# Side-chain replacements in a nanobody directed at a DUF2190 family protein

The target was a DUF2190 family protein from an unclassified Bradyrhizobium.

Target sequence: MRSMLSKGRNLTVPAITTAVVGGQAVKYGSLFGIIEADTAVGDDAVLVRNGVFSDQPKDTAAAWTFGDVIYWDDTAKKFTKTATNNLRVGYAVAAALQADTMGTVVLGVDTV

Starting nanobody, numbered sequentially along the chain: QVQLQESGGGLVQPGGSLRLSCAASGDFSSDYLVGWYRQAPGHQRELVAVKLSEDKSGYTESVKGRFTISRDNARKMVYLQMNSLKPEDTAVYYCNAMPGYYGRRGAGPDNYWGQGTQVTVSS

Predicted structure:
């Protein structure tokens, strides 16, 4: 994606050091988003920062209900309801059982 | 660009009803993800309802069965019908529109907010 078309929504992260796959959630420093397409080491990755994303990795600490505030645990590489030491990233937009390992989130809905 | 303007808020007694409206103008289209959020004094903004598709909507548990989100694409309107209102529903309500990835290329914000409309439920 051209950087002008991605202003504030999609970002280019140049020359990544670890390969990623499309649909994978990643945190690069303070930047968080979903990888647009499979990207090899040394290539530029495109980071999608908002939208509704299904099949995202969920921890098993708690069930989700619609509207729960969702955080990213960058150590476990999972979305979580646990706020402590985790980045607030969005909201759950579907229920998930405690034991479910995947969930659906809306990302990028934040400040005015 | 998209502009959103909410209306329909006000003071209502417990058990009453209100219908919030969100008028969209500009490049608003049916592929936008629309939703309602609210913020009470001393609290962070919370998700209330989202239109997930033409036939599917999601609601936070505290409003499920009482609130209904709908949209009229021809009139570029988003609505929140609020029934059986409770004092805990008191908040500023915000309309939000997030463009679909494919329908939005170029400069502009990641999503759009209205200015908000106050809903106050008290006896």
């Amino acid at each position: 994606m051209r950087s002008m078309l991605s202003k504030g929504r999609n970002l280019t992260v140049p020359a990544i050091t670890t390969a990623v796959v499309g649909g994978q959630a990643v945190k690069y420093g303070s930047l968080f988003g979903i990888i647009e397409a499979d990207t090899a080491v040394g290539d530029d990755a495109v980071l999608v920062r908002n939208g509704v994303f299904s099949d995202q990795p969920k921890d098993t600490a708690a069930a989700w209900t619609f509207g729960d505030v969702i955080y990213w645990d960058d150590t476990a590489k999972k979305f979580t309801k646990t706020a402590t030491n985790n980045l607030r990233v969005g909201y759950a937009v579907a229920a998930a059982l405690q034991a479910d390992t995947m969930g659906t989130v809306v990302l990028g809905v934040d400040t005015v | 660009q998209v502009q959103l303007q909410e209306s329909g808020g006000g003071l209502v007694q417990p058990g009453g009803s209100l219908r919030l409206s969100c008028a969209a103008s500009g490049d608003f289209s049916s592929d936008y993800l629309v939703g309602w959020y609210r913020q009470a004094p001393g609290h962070q903004r919370e998700l209330v309802a989202v239109k997930l598709s033409e036939d599917k909507s999601g609601y936070t548990e505290s409003v499920k069965g009482r609130f209904t989100i709908s949209r009229d694409n021809a009139r570029k309107m988003v609505y929140l019908q609020m029934n059986s209102l409770k004092p805990e529903d008191t908040a500023v309500y915000y309309c939000n529109a997030m463009p679909g990835y494919y329908g939005r290329r170029g400069a502009g914000p990641d999503n759009y907010w209205g200015q908000g409309t106050q809903v106050t439920v008290s006896s």

All structures and binding effects described here were predicted by computation rather than measured.

## 1. Gly58Asn and Asp110Tyr

In the starting binder, the first incumbent, Gly58 of CDR2 grazed target Phe66, while Asp110 of CDR3 formed a salt bridge with target Arg49 and a backbone hydrogen bond to Asn50. With Gly58Asn and Asp110Tyr, the design was predicted to bind far more loosely. No reliable pose emerged. Tyrosine cannot form the salt bridge, but neither replacement was isolated here.

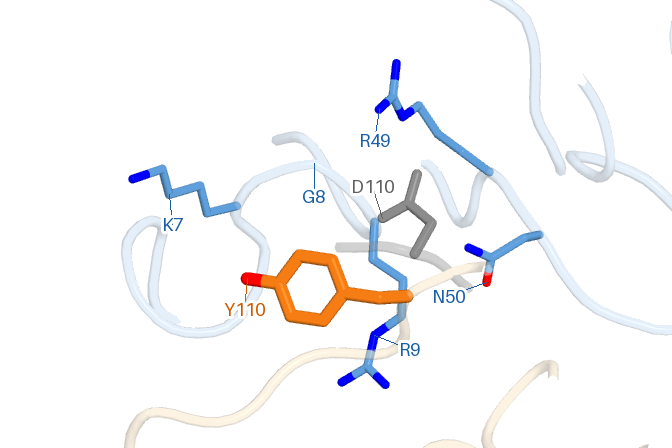
Asp110Tyr overlaid on the earlier pose near target Arg49 and Asn50, with the old side chain gray, the new one orange and target residues blue. These views use one predicted model apiece and draw its polar contacts as dashes; only those that persist from model to model count as bonds in the text.

## 2. Gly100Lys and Asp110Glu

Both replacements lay in CDR3, where Gly100 had no stable target contact and Asp110 paired with target Arg49. Our calculations indicated that they disfavored complex formation, and the binder's placement was uncertain. Glutamate preserved the charge, so its extra length or the added lysine may have been responsible.

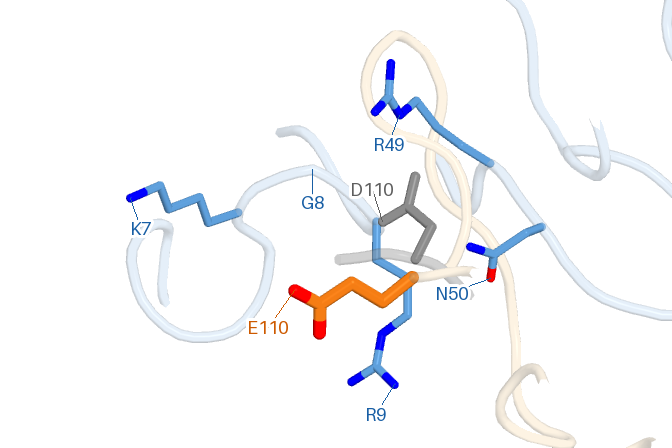
Asp110Glu overlaid on the earlier pose near target Arg49 and Asn50.

## 3. Leu33Val and Asn111Gln

Leu33 of CDR1 rested against target Val52, and Asn111 of CDR3 hydrogen-bonded to the backbone of target Gly108. In the model, Leu33Val and Asn111Gln appeared highly favorable to binding, and this design became the incumbent.

Both contacts survived, and Gln111 added packing and a backbone hydrogen bond to target Asn50. The pose shifted, costing framework contacts with target Tyr91 and Gly67. In exchange, binder Met98 met target Val52, Pro99 bonded to that residue backbone to backbone, and Tyr101 reached target Val48. Closer engagement of CDR3 probably explained the gain, which belonged to the pair jointly.

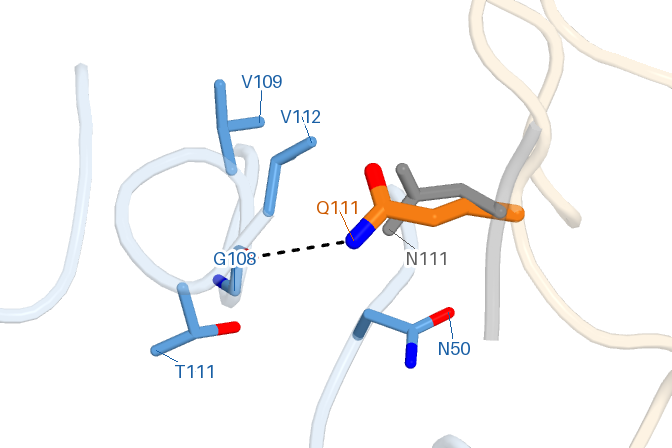
Asn111Gln near target Asn50 and Gly108, with the old binder overlaid on the new pose.

## 4. Leu52Lys and Asp110Tyr

Leu52 of CDR2 lay against target Val93, while binder Asp110 now contacted target Arg9 and hydrogen-bonded to Asn50. The design bearing Leu52Lys and Asp110Tyr was flagged as probably far looser than the incumbent, and it lacked a dependable pose. A charge beside valine and a bulky ring at position 110 were both plausible causes.

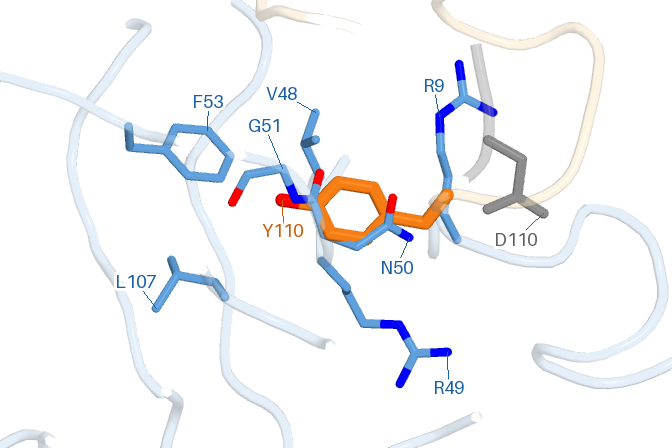
Asp110Tyr overlaid on the earlier pose near target Arg9 and Asn50.

## 5. Tyr59Trp

Tyr59 of CDR2 only brushed target Phe66. The Tyr59Trp variant was expected to lose much of its affinity. Tryptophan touched Phe66 just as lightly, so the contacts did not explain the loss.

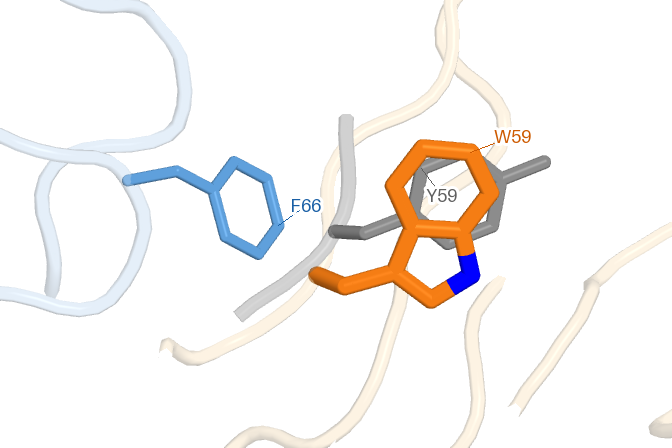
Tyr59Trp beside target Phe66.

## 6. Gly58Phe, Gly108Ser and Pro109Ala

Binder Gly58 skimmed target Phe66, and Gly108 and Pro109 of CDR3 made backbone hydrogen bonds to target Arg9. Replacing them with phenylalanine, serine and alanine, respectively, gave a much looser predicted binder with no trustworthy pose. Crowding at position 58 or a reshaped CDR3 could have been the cause.

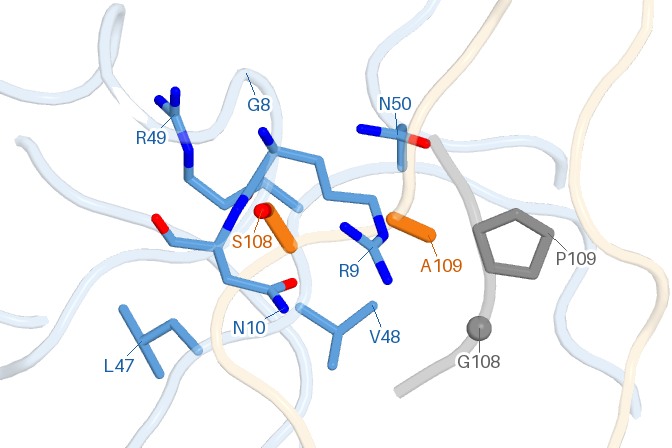
Pro109Ala and Gly108Ser overlaid on the earlier pose near target Arg9.

## 7. Gly58Asn, Tyr59Phe and Pro109Gly

Binder Gly58 and Tyr59 lay at the margin of target Phe66, and the Pro109 backbone bonded to target Arg9. Calculations indicated that Gly58Asn, Tyr59Phe and Pro109Gly together favored complex formation, and all three passed into the new incumbent.

Asn58 packed against Phe66 and hydrogen-bonded to the backbone of target Val93, Phe59 remained peripheral, and the Gly109 backbone bonded to target Asn50. The binder also gained contacts with target Val109 and Gly22, lost those with Tyr91, and met Val93 through Val50 instead of Leu52. Better CDR2 anchoring and a more pliable CDR3 may both have contributed.

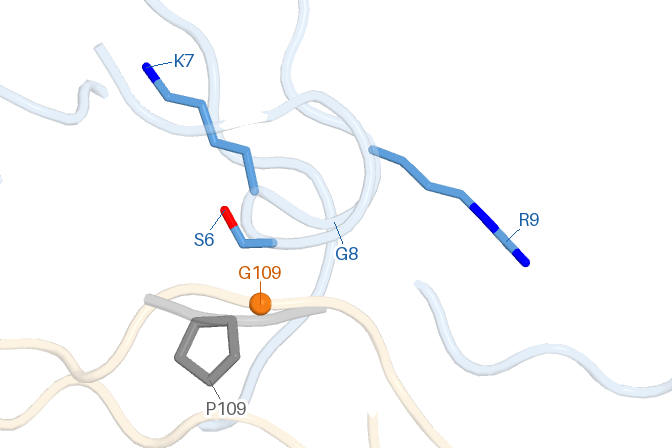
Pro109Gly near target Lys7, Gly8 and Arg9.

## 8. Phe59Ser and Tyr101His

Binder Phe59 grazed target Phe66. Tyr101 of CDR3 covered target Val48, Gly51 and Phe53, and its main chain bonded to those of Val52 and Ser54. Phe59Ser with Tyr101His seemed strongly unfavorable to modelled binding. Histidine kept the main-chain bonds but missed Val48, and binder Gln111 lost contacts with target Val109 and Asp110. The smaller ring may have fitted less well, although the serine could also have mattered.

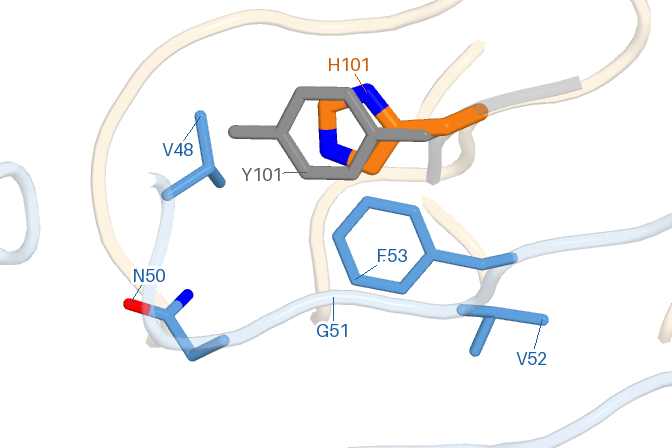
Tyr101His beside target Val48, Gly51 and Phe53.

## 9. Tyr101Asn

This design replaced only binder Tyr101, whose ring spanned target Val48, Gly51 and Phe53. It was flagged as probably much looser than the incumbent. Asparagine retained just the Phe53 contact and the main-chain bond to Val52, and a new salt bridge from binder Arg105 to target Asp38 did not compensate. This nonpolar patch apparently needed a larger, less polar side chain.

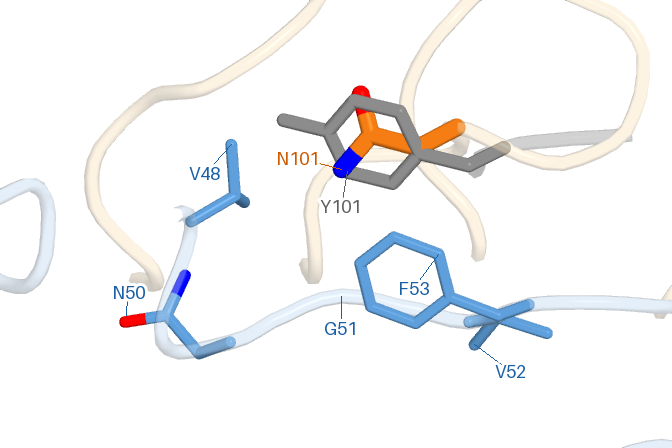
Tyr101Asn beside target Val48, Val52 and Phe53.

## 10. Phe59Met

Binder Phe59 made only glancing contact with target Phe66. The Phe59Met variant was predicted to lose affinity. Methionine was equally peripheral, yet binder Gln111 lost contacts with target Val109 and Asp110, suggesting an indirect effect on how the nanobody sat.

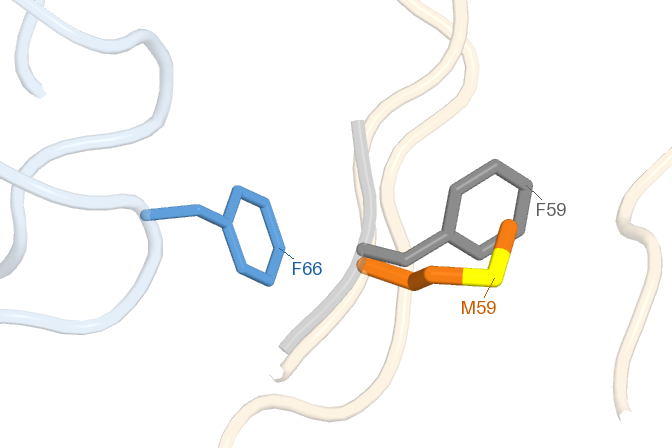
Phe59Met beside target Phe66.

## 11. Gly100Ala, Tyr102Thr and Gln111His

In CDR3, Gly100 brushed target Val52 and Tyr102 leaned on Ser54, while Gln111 packed against target Val109 and Asp110 and bonded to the Gly108 and Asp110 backbones. With Gly100Ala, Tyr102Thr and Gln111His, the computed binding was far weaker. Ala100 stayed marginal, Thr102 hydrogen-bonded to Ser54, and His111 engaged target Asn50 instead of glutamine's partners. Losing that network was a plausible, though not isolated, cause.

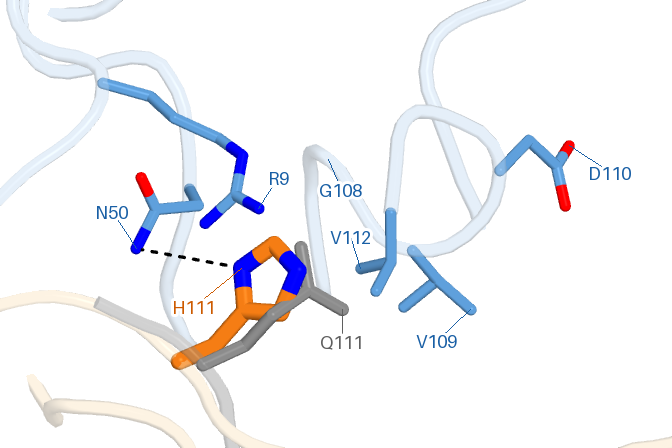
Gln111His near target Asn50, Gly108, Val109 and Asp110.

## 12. Asp110Gln

Binder Asp110 now lay only lightly against target Gly8, Arg9 and Asn50. Our calculations indicated that Asp110Gln disfavored the complex. Glutamine still skimmed Gly8 and Asn50 but not Arg9, so a short acidic side chain may have better suited this basic neighbor.

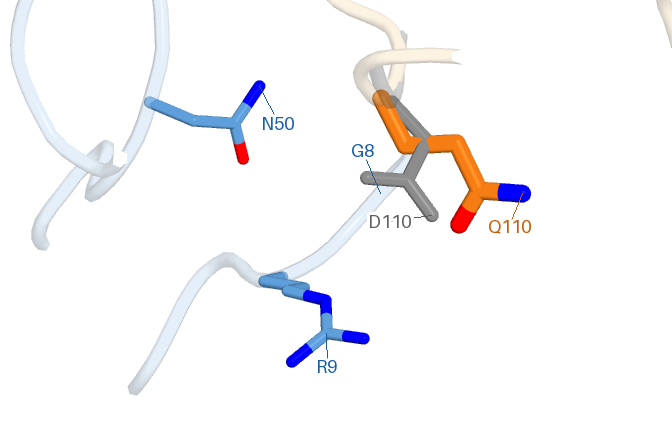
Asp110Gln near target Gly8, Arg9 and Asn50.

## 13. Tyr102Leu

Tyr102 of CDR3 rested on target Ser54. Tyr102Leu appeared favorable to binding in the model and was carried into the incumbent. Leucine packed against target Val52 instead, and binder Gln111 regained its backbone bond to target Asn50, although binder Arg104 left target Gly22. An aliphatic side chain against valine probably made a better hydrophobic match than a ring against serine.

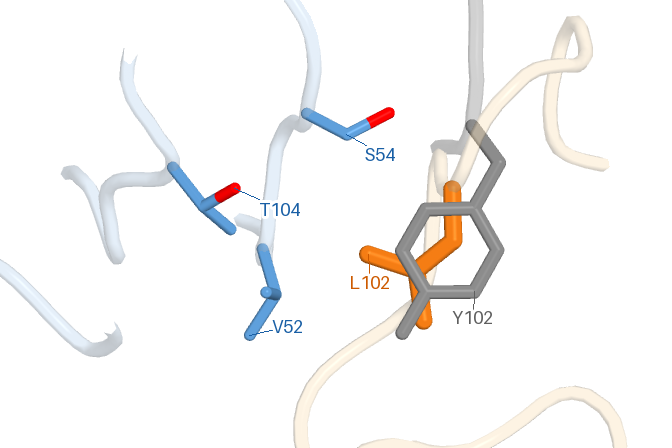
Tyr102Leu near target Val52 and Ser54.

## 14. Gly109Val

Binder Gly109 hydrogen-bonded through its backbone to target Asn50. Gly109Val was flagged as probably looser than the incumbent. That bond persisted, but nearby binder Gln111 lost interactions with target Asn50, Val109 and Asp110. The branched side chain may have restricted the loop conformation that positioned the glutamine.

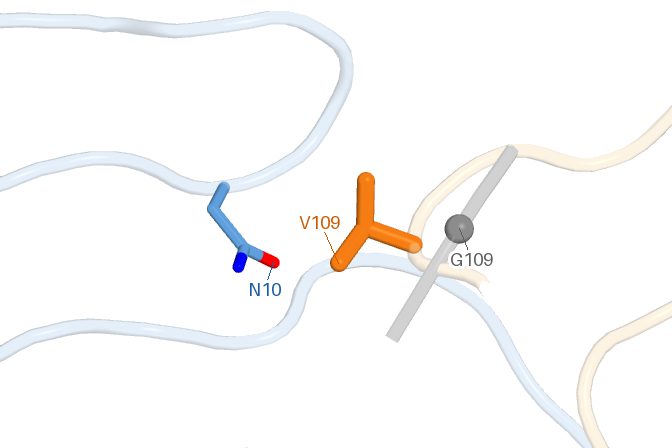
Gly109Val near target Asn10.

## 15. Val33Trp, Tyr101Val and Asp110Ser

Binder Val33 contacted target Val52, Tyr101 covered Val48 and Gly51 through Phe53, and binder Asp110 lay against target Arg9. The variant combining Val33Trp, Tyr101Val and Asp110Ser was expected to lose affinity heavily. It could not be placed with confidence, and added bulk, the missing ring and the lost charge were all possible reasons.

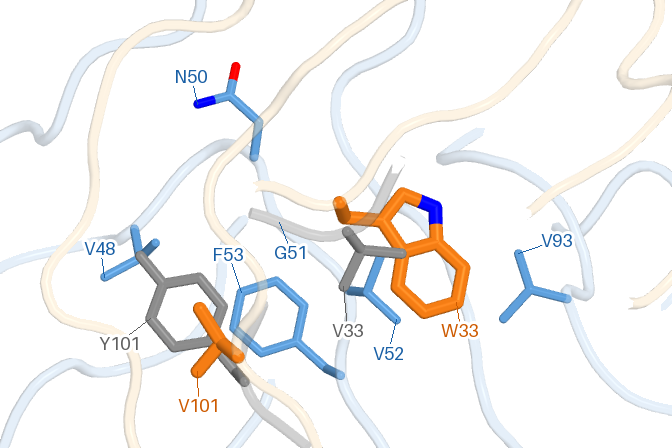
Tyr101Val and Val33Trp near target Val48, Val52 and Phe53.

## 16. Pro99Leu

Pro99 of CDR3 shared a main-chain hydrogen bond with target Val52. Pro99Leu produced a far looser predicted binder. Leucine merely grazed target Gly51 and Val52, and the bond disappeared. Binder Met98 also left Val52, and Tyr101 lost its Gly51 contact and Ser54 bond. Proline's rigidity had probably held this segment in line with the target strand.

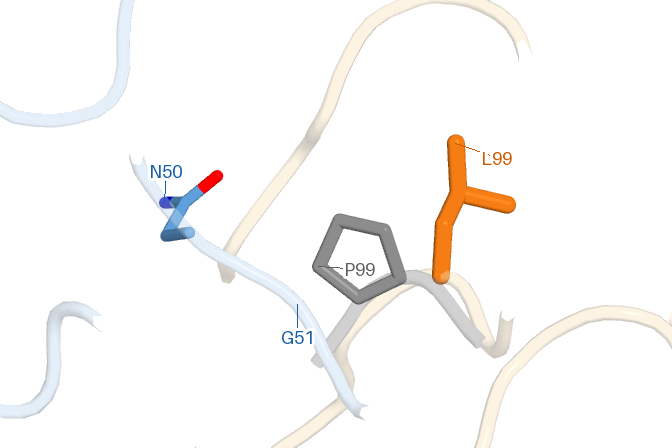
Pro99Leu near target Asn50 and Gly51.

## 17. Tyr101Leu and Gly109Val

Binder Tyr101 lay across target Val48 and Gly51 through Phe53, and the Gly109 backbone bonded to target Asn50. Calculations indicated that Tyr101Leu with Gly109Val strongly disfavored complex formation, leaving no credible pose. Since Gly109Val alone had cost less, leucine was probably a poor substitute for the flat ring despite being hydrophobic.

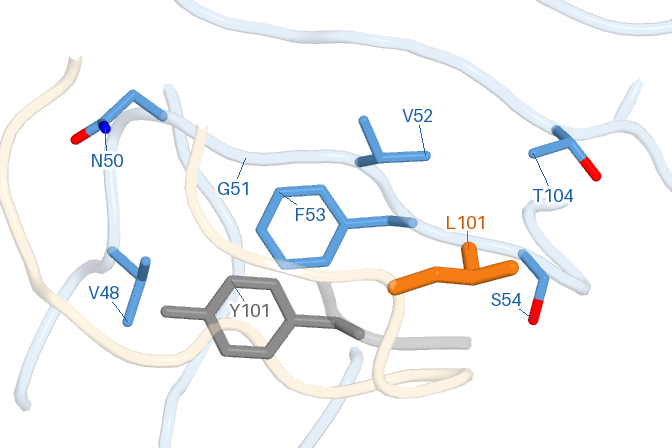
Tyr101Leu near target Val48, Gly51, Val52 and Phe53.

## 18. Phe59Tyr and Pro99Leu

Binder Phe59 brushed target Phe66, and Pro99 bonded to the main chain of target Val52. Phe59Tyr with Pro99Leu seemed highly unfavorable to predicted binding. Tyr59 stayed peripheral, Leu99 again lacked the Val52 bond, and contacts with target Val93 and Asn50 were lost elsewhere. Pro99Leu alone could have accounted for this, so the tyrosine's effect remained unresolved.

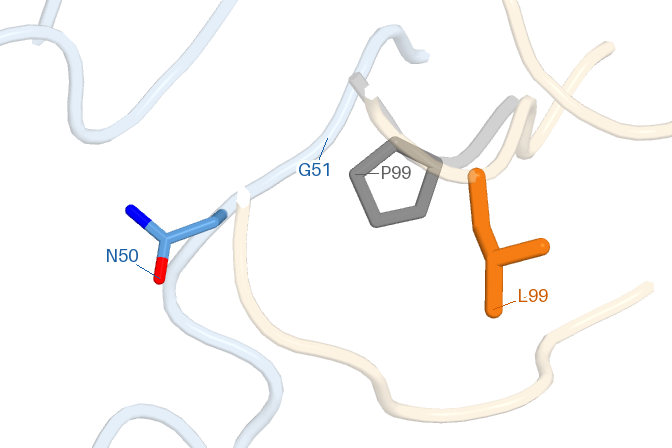
Pro99Leu near target Asn50 and Gly51.

## 19. Asp110Tyr

Binder Asp110, lying against target Arg9, was replaced on its own. Asp110Tyr was flagged as probably far looser than the incumbent. Tyrosine still reached Arg9, but neighboring binder Gln111 lost interactions with target Asn50 and Asp110. The ring may have displaced the loop as well as removing a complementary charge.

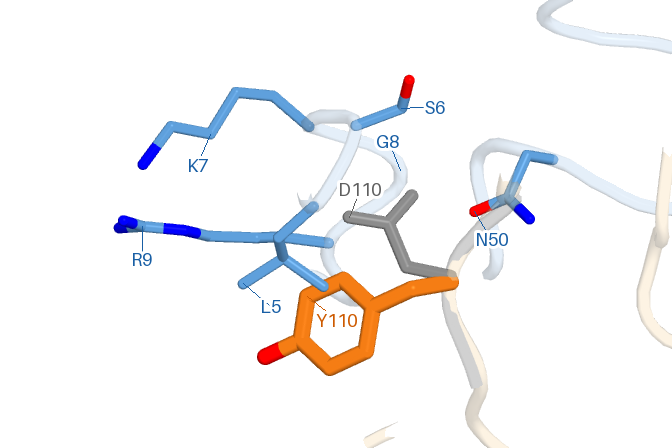
Asp110Tyr near target Arg9 and Asn50.

## What the predictions favored

The best design overall was design 13, carrying Leu33Val, Gly58Asn, Tyr59Phe, Tyr102Leu, Pro109Gly and Asn111Gln. It had a confidently modelled interface and was predicted to bind far better than the starting nanobody.

Final sequence: QVQLQESGGGLVQPGGSLRLSCAASGDFSSDYVVGWYRQAPGHQRELVAVKLSEDKSNFTESVKGRFTISRDNARKMVYLQMNSLKPEDTAVYYCNAMPGYLGRRGAGGDQYWGQGTQVTVSS

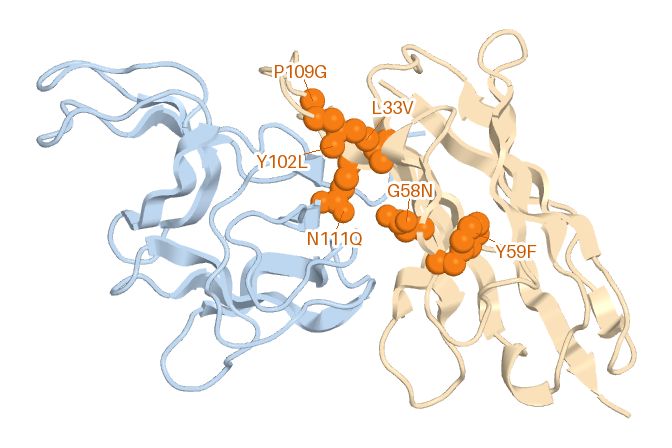
The final complex, with the target pale blue, the binder pale orange and side chains differing from the start as orange spheres.

The predictions favored a CDR3 aligned backbone to backbone with target Val52 and Ser54. This arrangement used rigid Pro99, the broad aromatic ring of Tyr101 over target Val48, Gly51 and Phe53, and aliphatic Leu102 against Val52, which binder Val33 and Met98 also contacted. Further along the loop, the models preferred flexible Gly109 bonded to target Asn50, short acidic Asp110 beside target Arg9, and the long amide of Gln111 reaching target Gly108 through Asp110.

At target Phe66 and Val93, the favored binder offered nonpolar packing from Leu47 and Val50 and a hydrogen-bonding Asn58, while framework Tyr37 and Trp113 met target Val109. Val33, Asn58, Phe59 and Gln111 entered only in combinations, so their individual contributions remained uncertain.

The predictions argued against removing the proline at binder position 99 or the ring at 101, branching at 109, larger neutral residues at 110, and tryptophan or methionine at 59, a position that was sensitive despite scarcely meeting the target.